The target was the biliverdin-producing heme oxygenase from Pedobacter.

Target sequence: MENALSAAIKENTTPEHQQLEQLVISHLKQIRSDADYAQLLRNFYAYFSAVEAVCVPNISITGLIDLSSRRDSSFIARDITELGGNLDNLPAVVVPEINNLAQAMGAMYVIEGSVLGGPYIVKMLARLGIVNGVSFFSGYGAATGERWKEFVTALNSLSDPLAQQQAIFTAKETFANFQKVF

Starting minibinder sequence: MKKKKLTSEEQEEEWKIITEAMSKILDEILKENDDGDDDDAYDYLLVFIRLQFDFFHLLTEFSEV

All structures and outcomes here came from computational prediction and assessment of the binding interface, not from measurement.

Under M22Q+L45M+I49T, predicted affinity for the target went down. In the binder's second helix, I49 had packed against the target's G117, Y120 and I121, whereas the smaller, polar threonine kept only G117. M45 traded target M124 for I121, and Q22, in the first helix, added a hydrogen bond to target Y120. Poorer coverage of this hydrophobic patch was a plausible cause, though the edits were not separated. The starting design remained the running best.

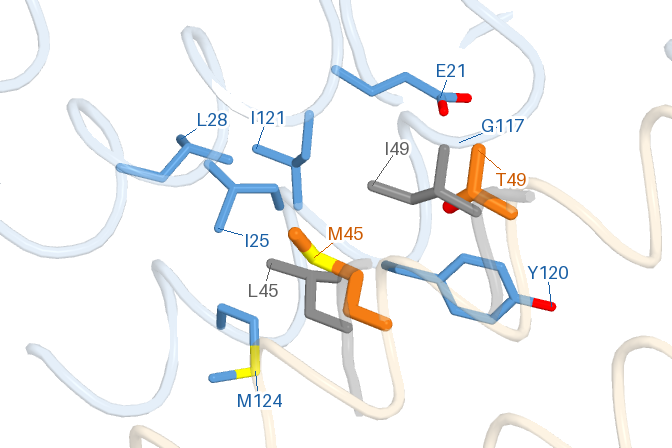
L45M and I49T near target I25, G117, Y120, I121 and M124, with old side chains gray, new ones orange and target residues blue. Dashes in these pictures mark polar contacts in a single prediction; the text counts only contacts that most of the models share.

The mutant Q11E+D27S+L30A was predicted to underperform the running best by a wide margin. It could not be placed on the target with confidence, so its contacts were unknown. Binder Q11 had only grazed target K149, but D27 had formed a salt bridge with target K123, and L30 had lain against target R127. Shortening those two side chains may have loosened the end of the first helix.

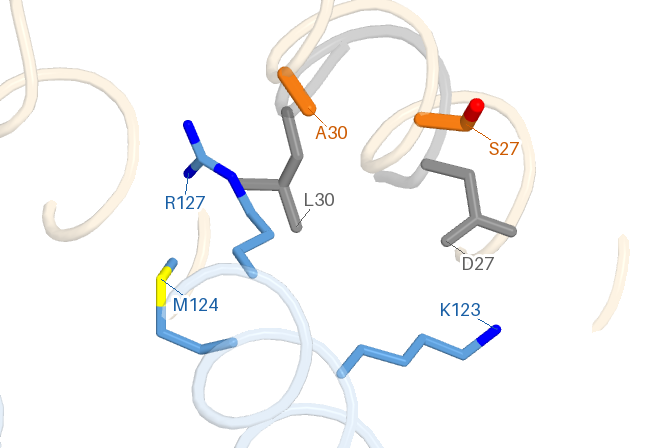
L30A and D27S beside target K123, M124 and R127.

Once F56L was introduced, the modelled interaction was essentially unaltered. The phenylalanine, in the second helix, had touched target L116, T144, G145 and W148. Leucine kept only L116 and W148, while binder Q52 gained a hydrogen bond to the target's L116 backbone. The ring's extra reach seemed dispensable, but the edit was not kept.

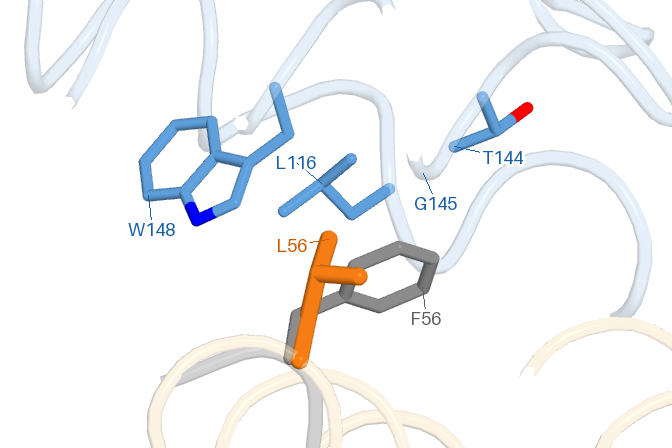
F56L among target L116, T144, G145 and W148.

Predicted binding deteriorated sharply after Q11N+M22V+L45H, and no reliable pose emerged. Binder M22 had rested on target Y120, and L45 had sat among target I25, Y120 and M124. Burying a polar histidine in such greasy surroundings could be costly, although the other two edits may have contributed.

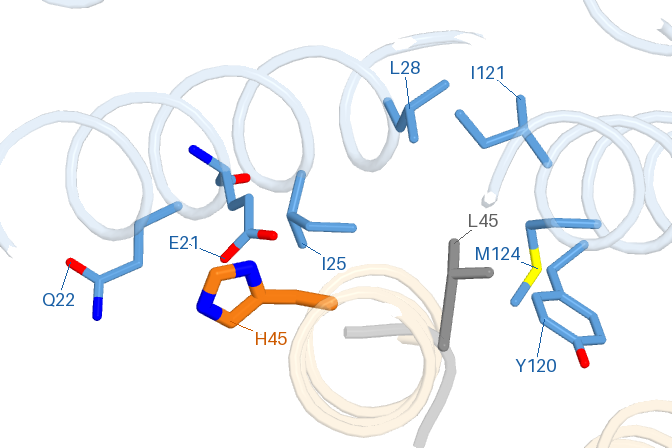
L45H near target I25, Y120, I121 and M124, with the mutant laid onto the earlier design's pose.

With S8P+I49M+F53Y, computed affinity held steady. Binder Y53 used its new hydroxyl to hydrogen-bond with target Y109 and still packed against K10 and H17, but left L116. Proline gave up the hydrogen bond from binder S8 to target K149, and M49 held target Y120 and I121 without G117. Gains and losses may have cancelled, and the starting design stayed in place.

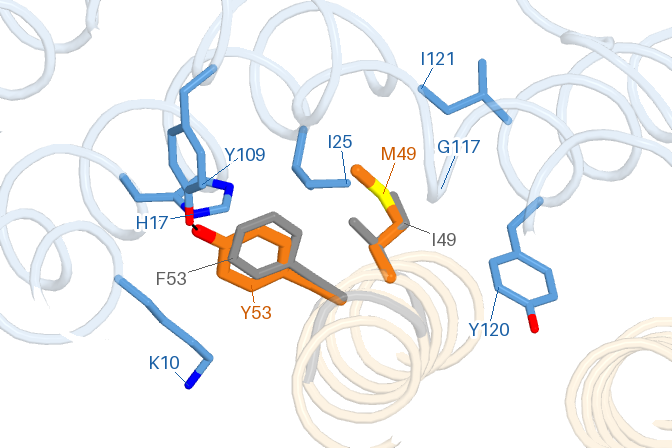
F53Y and I49M with target K10, H17, Y109, G117, Y120 and I121.

E12A+L30F+A41P fell short of the running best in the prediction. Binder F30 spread across target K123, M124 and R127 but lost the backbone hydrogen bond to R127. P41 touched target M124, A12 made no lasting contact, and the salt bridge from binder D39 to target K29 disappeared. Proline lacks the amide hydrogen used in helical bonding, so it may have disturbed the start of the second helix.

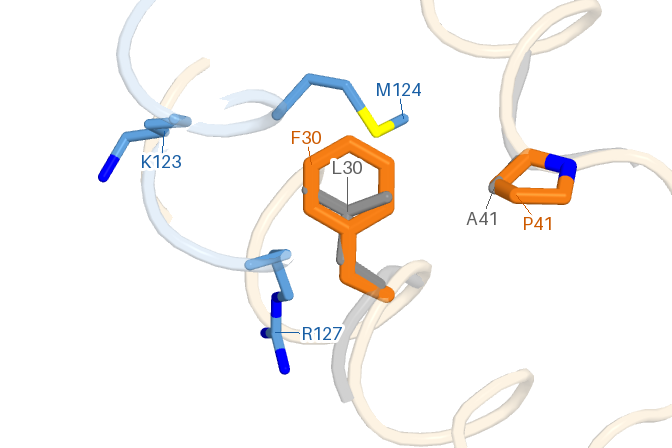
L30F and A41P beside target K123, M124 and R127.

When D27E+Y42I+F48M was introduced, the predicted interaction weakened. Binder I42 still met target I25, L28, K29 and M124, but could not make the tyrosine's hydrogen bond to the L28 backbone. E27 kept the salt bridge to target K123 with less packing, and M48 stayed on target Y120. The binder's D39 also lost its salt bridge to target K29, so weaker polar anchoring was one possible explanation.

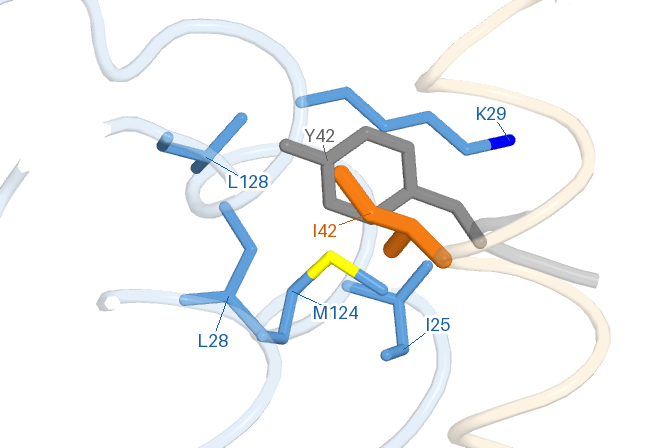
Y42I among target I25, L28, K29 and M124.

Modelled binding improved after W15F. In the first helix, tryptophan had lain on target A142 and T144, and the smaller phenylalanine settled against G145 instead. Binder Q11 now packed on target K149, and binder Q52 on target L116. Glycine has no side chain, which lets a flat ring approach the backbone closely, and this may have seated the binder better. The mutant became the running best.

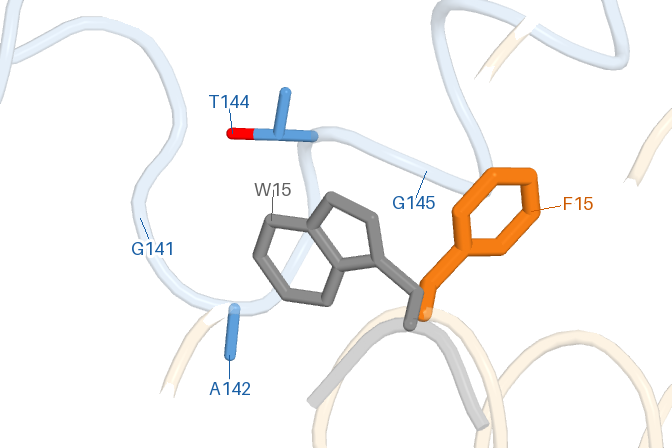
W15F beside target A142, T144 and G145.

Under M22L+F53Y+F56S, expected affinity rose. Binder Y53 added a hydrogen bond to target Y109 while still packing on it, K10 and H17. S56 gave up target T144 and G145 but retained L116 and W148, with a backbone hydrogen bond to the latter, and binder F15 now reached T144. L22 only brushed target Y120. The new polar bonds or reduced crowding may have helped, and all three edits were carried forward.

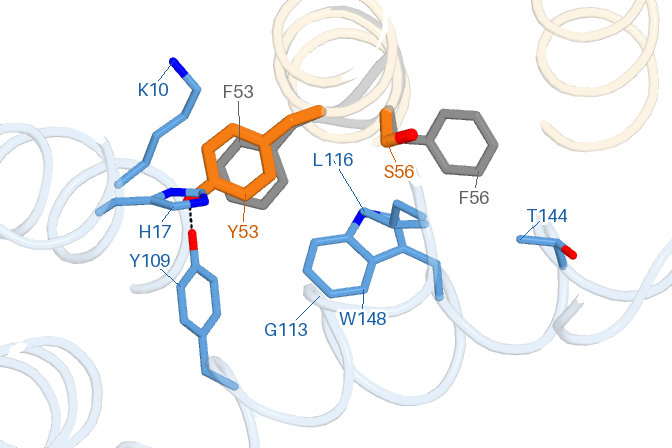
F53Y and F56S with target K10, H17, Y109, L116, T144 and W148.

The mutant E12F+D38T+R50K was predicted to bind less well than the running best. Two salt bridges vanished from the second helix, one from binder D38 to target R127 and one from binder R50 to target E21. Lysine kept the positive charge but scarcely reached the target, suggesting that arginine's length and broad tip mattered. F12 exchanged a like-charge approach to target E146 for packing on A142, apparently too little to compensate.

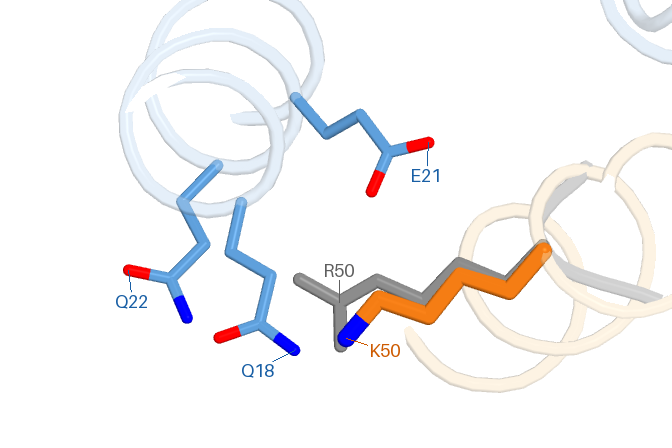
R50K facing target Q18, E21 and Q22.

With I49M alone, the computed interaction remained much the same. Methionine covered the same target residues as isoleucine, G117, Y120 and I121, while a few contacts shifted elsewhere. The site seemed to accept either sizeable hydrophobic side chain, and isoleucine was retained.

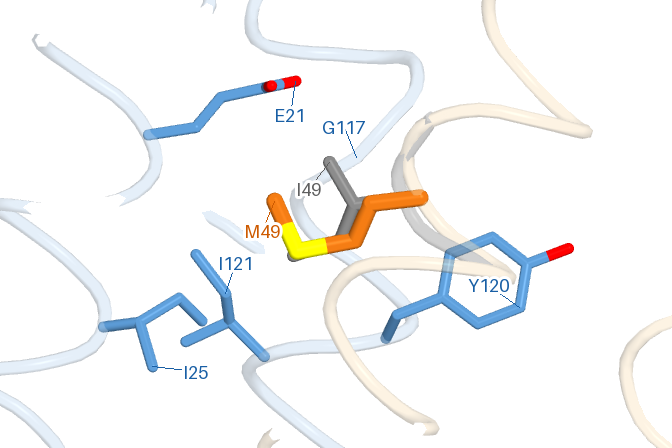
I49M against target G117, Y120 and I121.

Predicted binding fell steeply after L22T+L26V+I49V. Binder V49 no longer reached target I121, echoing the earlier threonine. T22 hydrogen-bonded to target Y120, and V26 touched target Y120 and K123, yet these additions did not rescue the mutant. All three replacements were smaller and beta-branched, so they may have both underfilled the interface and destabilized the helices.

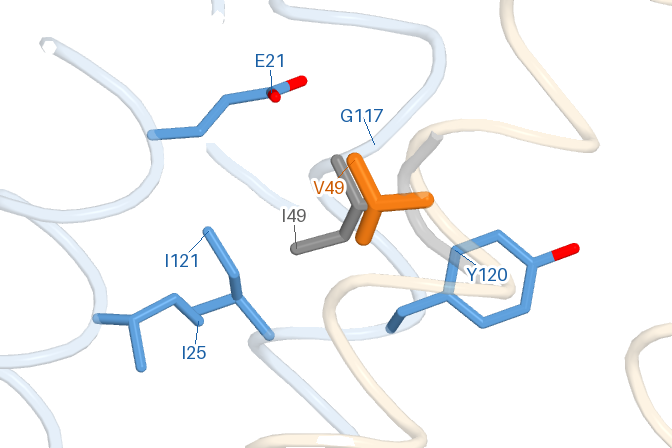
I49V near target G117, Y120 and I121.

Under Q52R, modelled affinity dropped greatly. The binder's glutamine had packed on target L116 and Y120 and hydrogen-bonded to Y120. Arginine kept the packing but bonded to the L116 backbone instead, and binder S56 lost its hold on target W148. This single edit suggested that a long, charged side chain fitted poorly here, though the contacts did not fully explain the size of the loss.

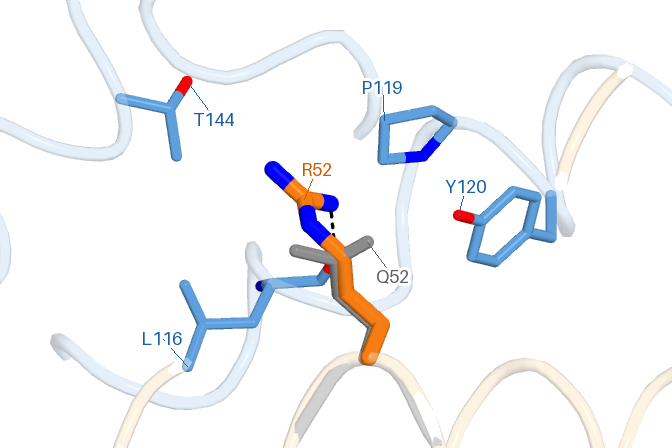
Q52R beside target L116 and Y120.

F48Y roughly matched the running best in the prediction. The phenylalanine in the second helix had packed on target Y120, whereas tyrosine only grazed it and its hydroxyl found no target partner. That contact appeared to be peripheral, and F48 stayed.

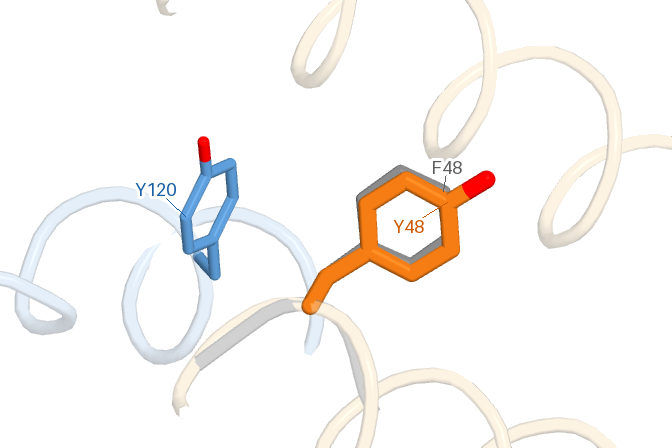
F48Y next to target Y120.

Once D27L+L30V+A41M was introduced, the predicted interaction weakened severely. Binder L27 still touched target K123 but had no charge for the salt bridge. V30 lay against target R127 without the backbone hydrogen bond, and M41 moved from target M124 to R127. As with the earlier mutant that altered both D27 and L30, this basic stretch of the target seemed to need polar partners as well as packing.

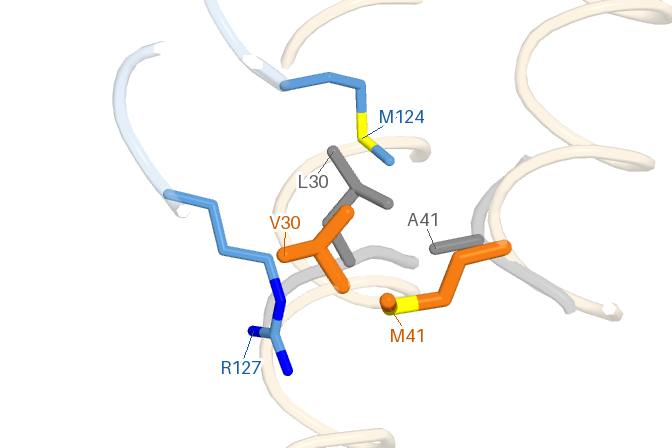
L30V and A41M near target M124 and R127.

Computed binding worsened after F15Q+L26F+Y42E. Binder Y42 had spanned target I25, L28, K29 and M124, but glutamate touched only K29. Q15 kept target G145 and lost T144, while F26 extended from target Y120 onto K123 and M124. Replacing two aromatic rings with polar groups probably cost more than any benefit from the new ring.

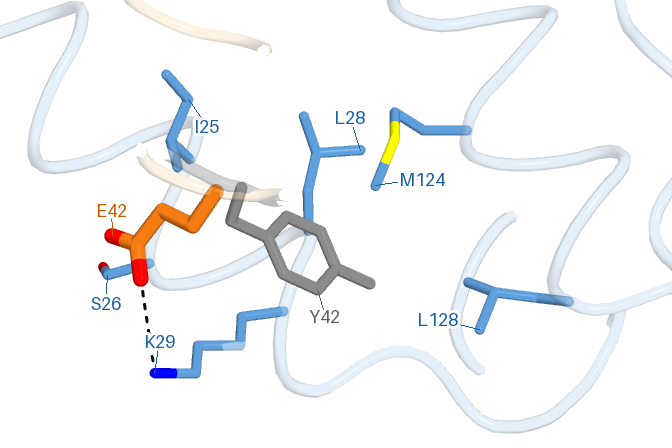
Y42E near target I25, L28, K29 and M124.

With E12K+L26F+N33T, predicted affinity went up. Lysine removed the binder's negative charge near target E146, although it hardly touched that residue. F26 again covered target Y120, K123 and M124, where leucine had met only Y120. In the loop between the helices, T33 hydrogen-bonded to target R127, which asparagine had by then only skimmed. Any of these could have helped, and the three together entered the running best.

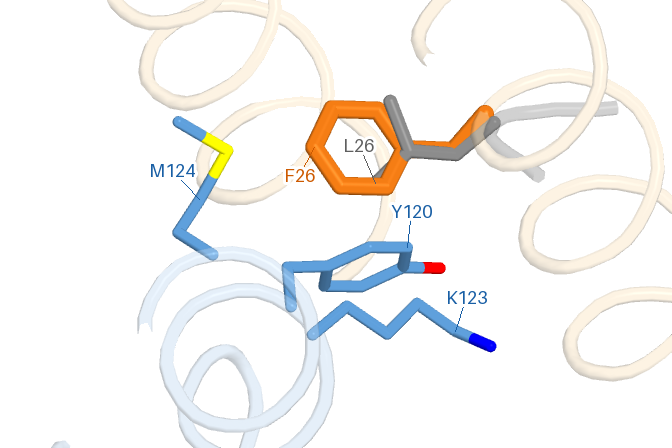
L26F against target Y120, K123 and M124.

The reversion S56F was predicted to underperform the running best. Serine had by now touched only target L116, and phenylalanine regained T144, G145 and W148, while binder F15 lost T144. The two rings may have competed for space, a conflict that could have gone unnoticed when F56L was tried alongside W15. More contacts at one position did not make a better predicted interface, and serine stayed.

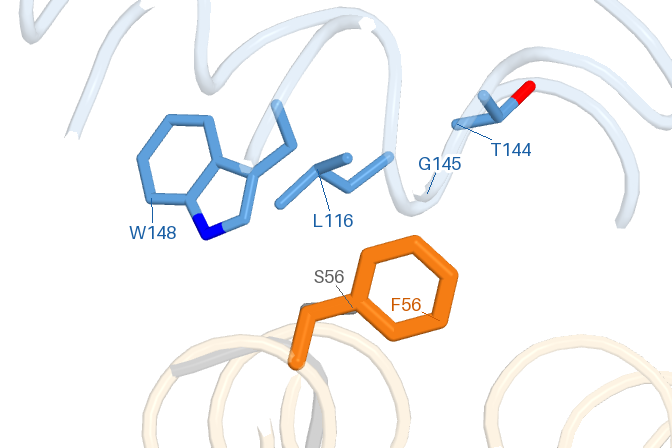
S56F among target L116, T144, G145 and W148.

The best design overall carried E12K+W15F+M22L+L26F+N33T+F53Y+F56S. It had a confidently modelled interface and was predicted to bind far better than the starting design.

Final sequence: MKKKKLTSEEQKEEFKIITEALSKIFDEILKETDDGDDDDAYDYLLVFIRLQYDFSHLLTEFSEV

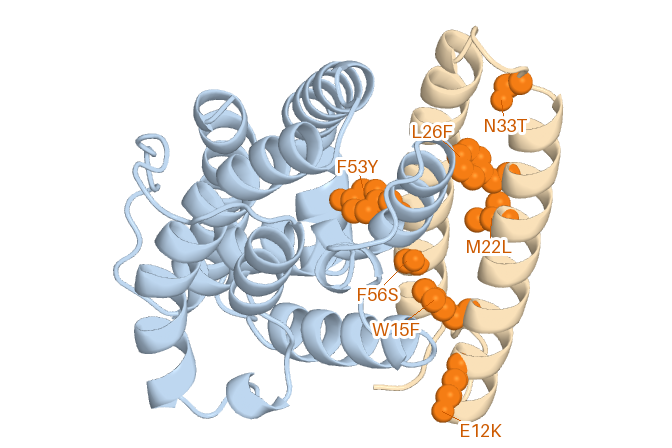
The whole final complex, with the target pale blue, the binder pale orange and side chains that differ from the start shown as orange spheres.

The predictions favored a well-filled hydrophobic center, with binder F26, Y42, L45 and I49 covering target I25, L28, Y120, I121 and M124. Binder position 49 accepted isoleucine or methionine, while mutants with smaller residues there, or polar ones at 42 or 45, fared worse. Beside that center, glutamine at 52 was strongly preferred to arginine. Near target T144 and G145, the models favored phenylalanine over tryptophan at binder position 15 and, alongside it, serine over phenylalanine at 56.

Around the rim, the favored designs paired charges: binder D27 with target K123, D38 with R127, D39 with K29, R50 with E21 and D54 with K10. Binder Y53 and H57 hydrogen-bonded to target Y109, and binder L30 and T33 held target R127. Much of this evidence came from combined edits, and some positions were never varied. Within those limits, the predictions argued against breaking salt bridges, replacing L30, shrinking the central side chains or crowding large rings together.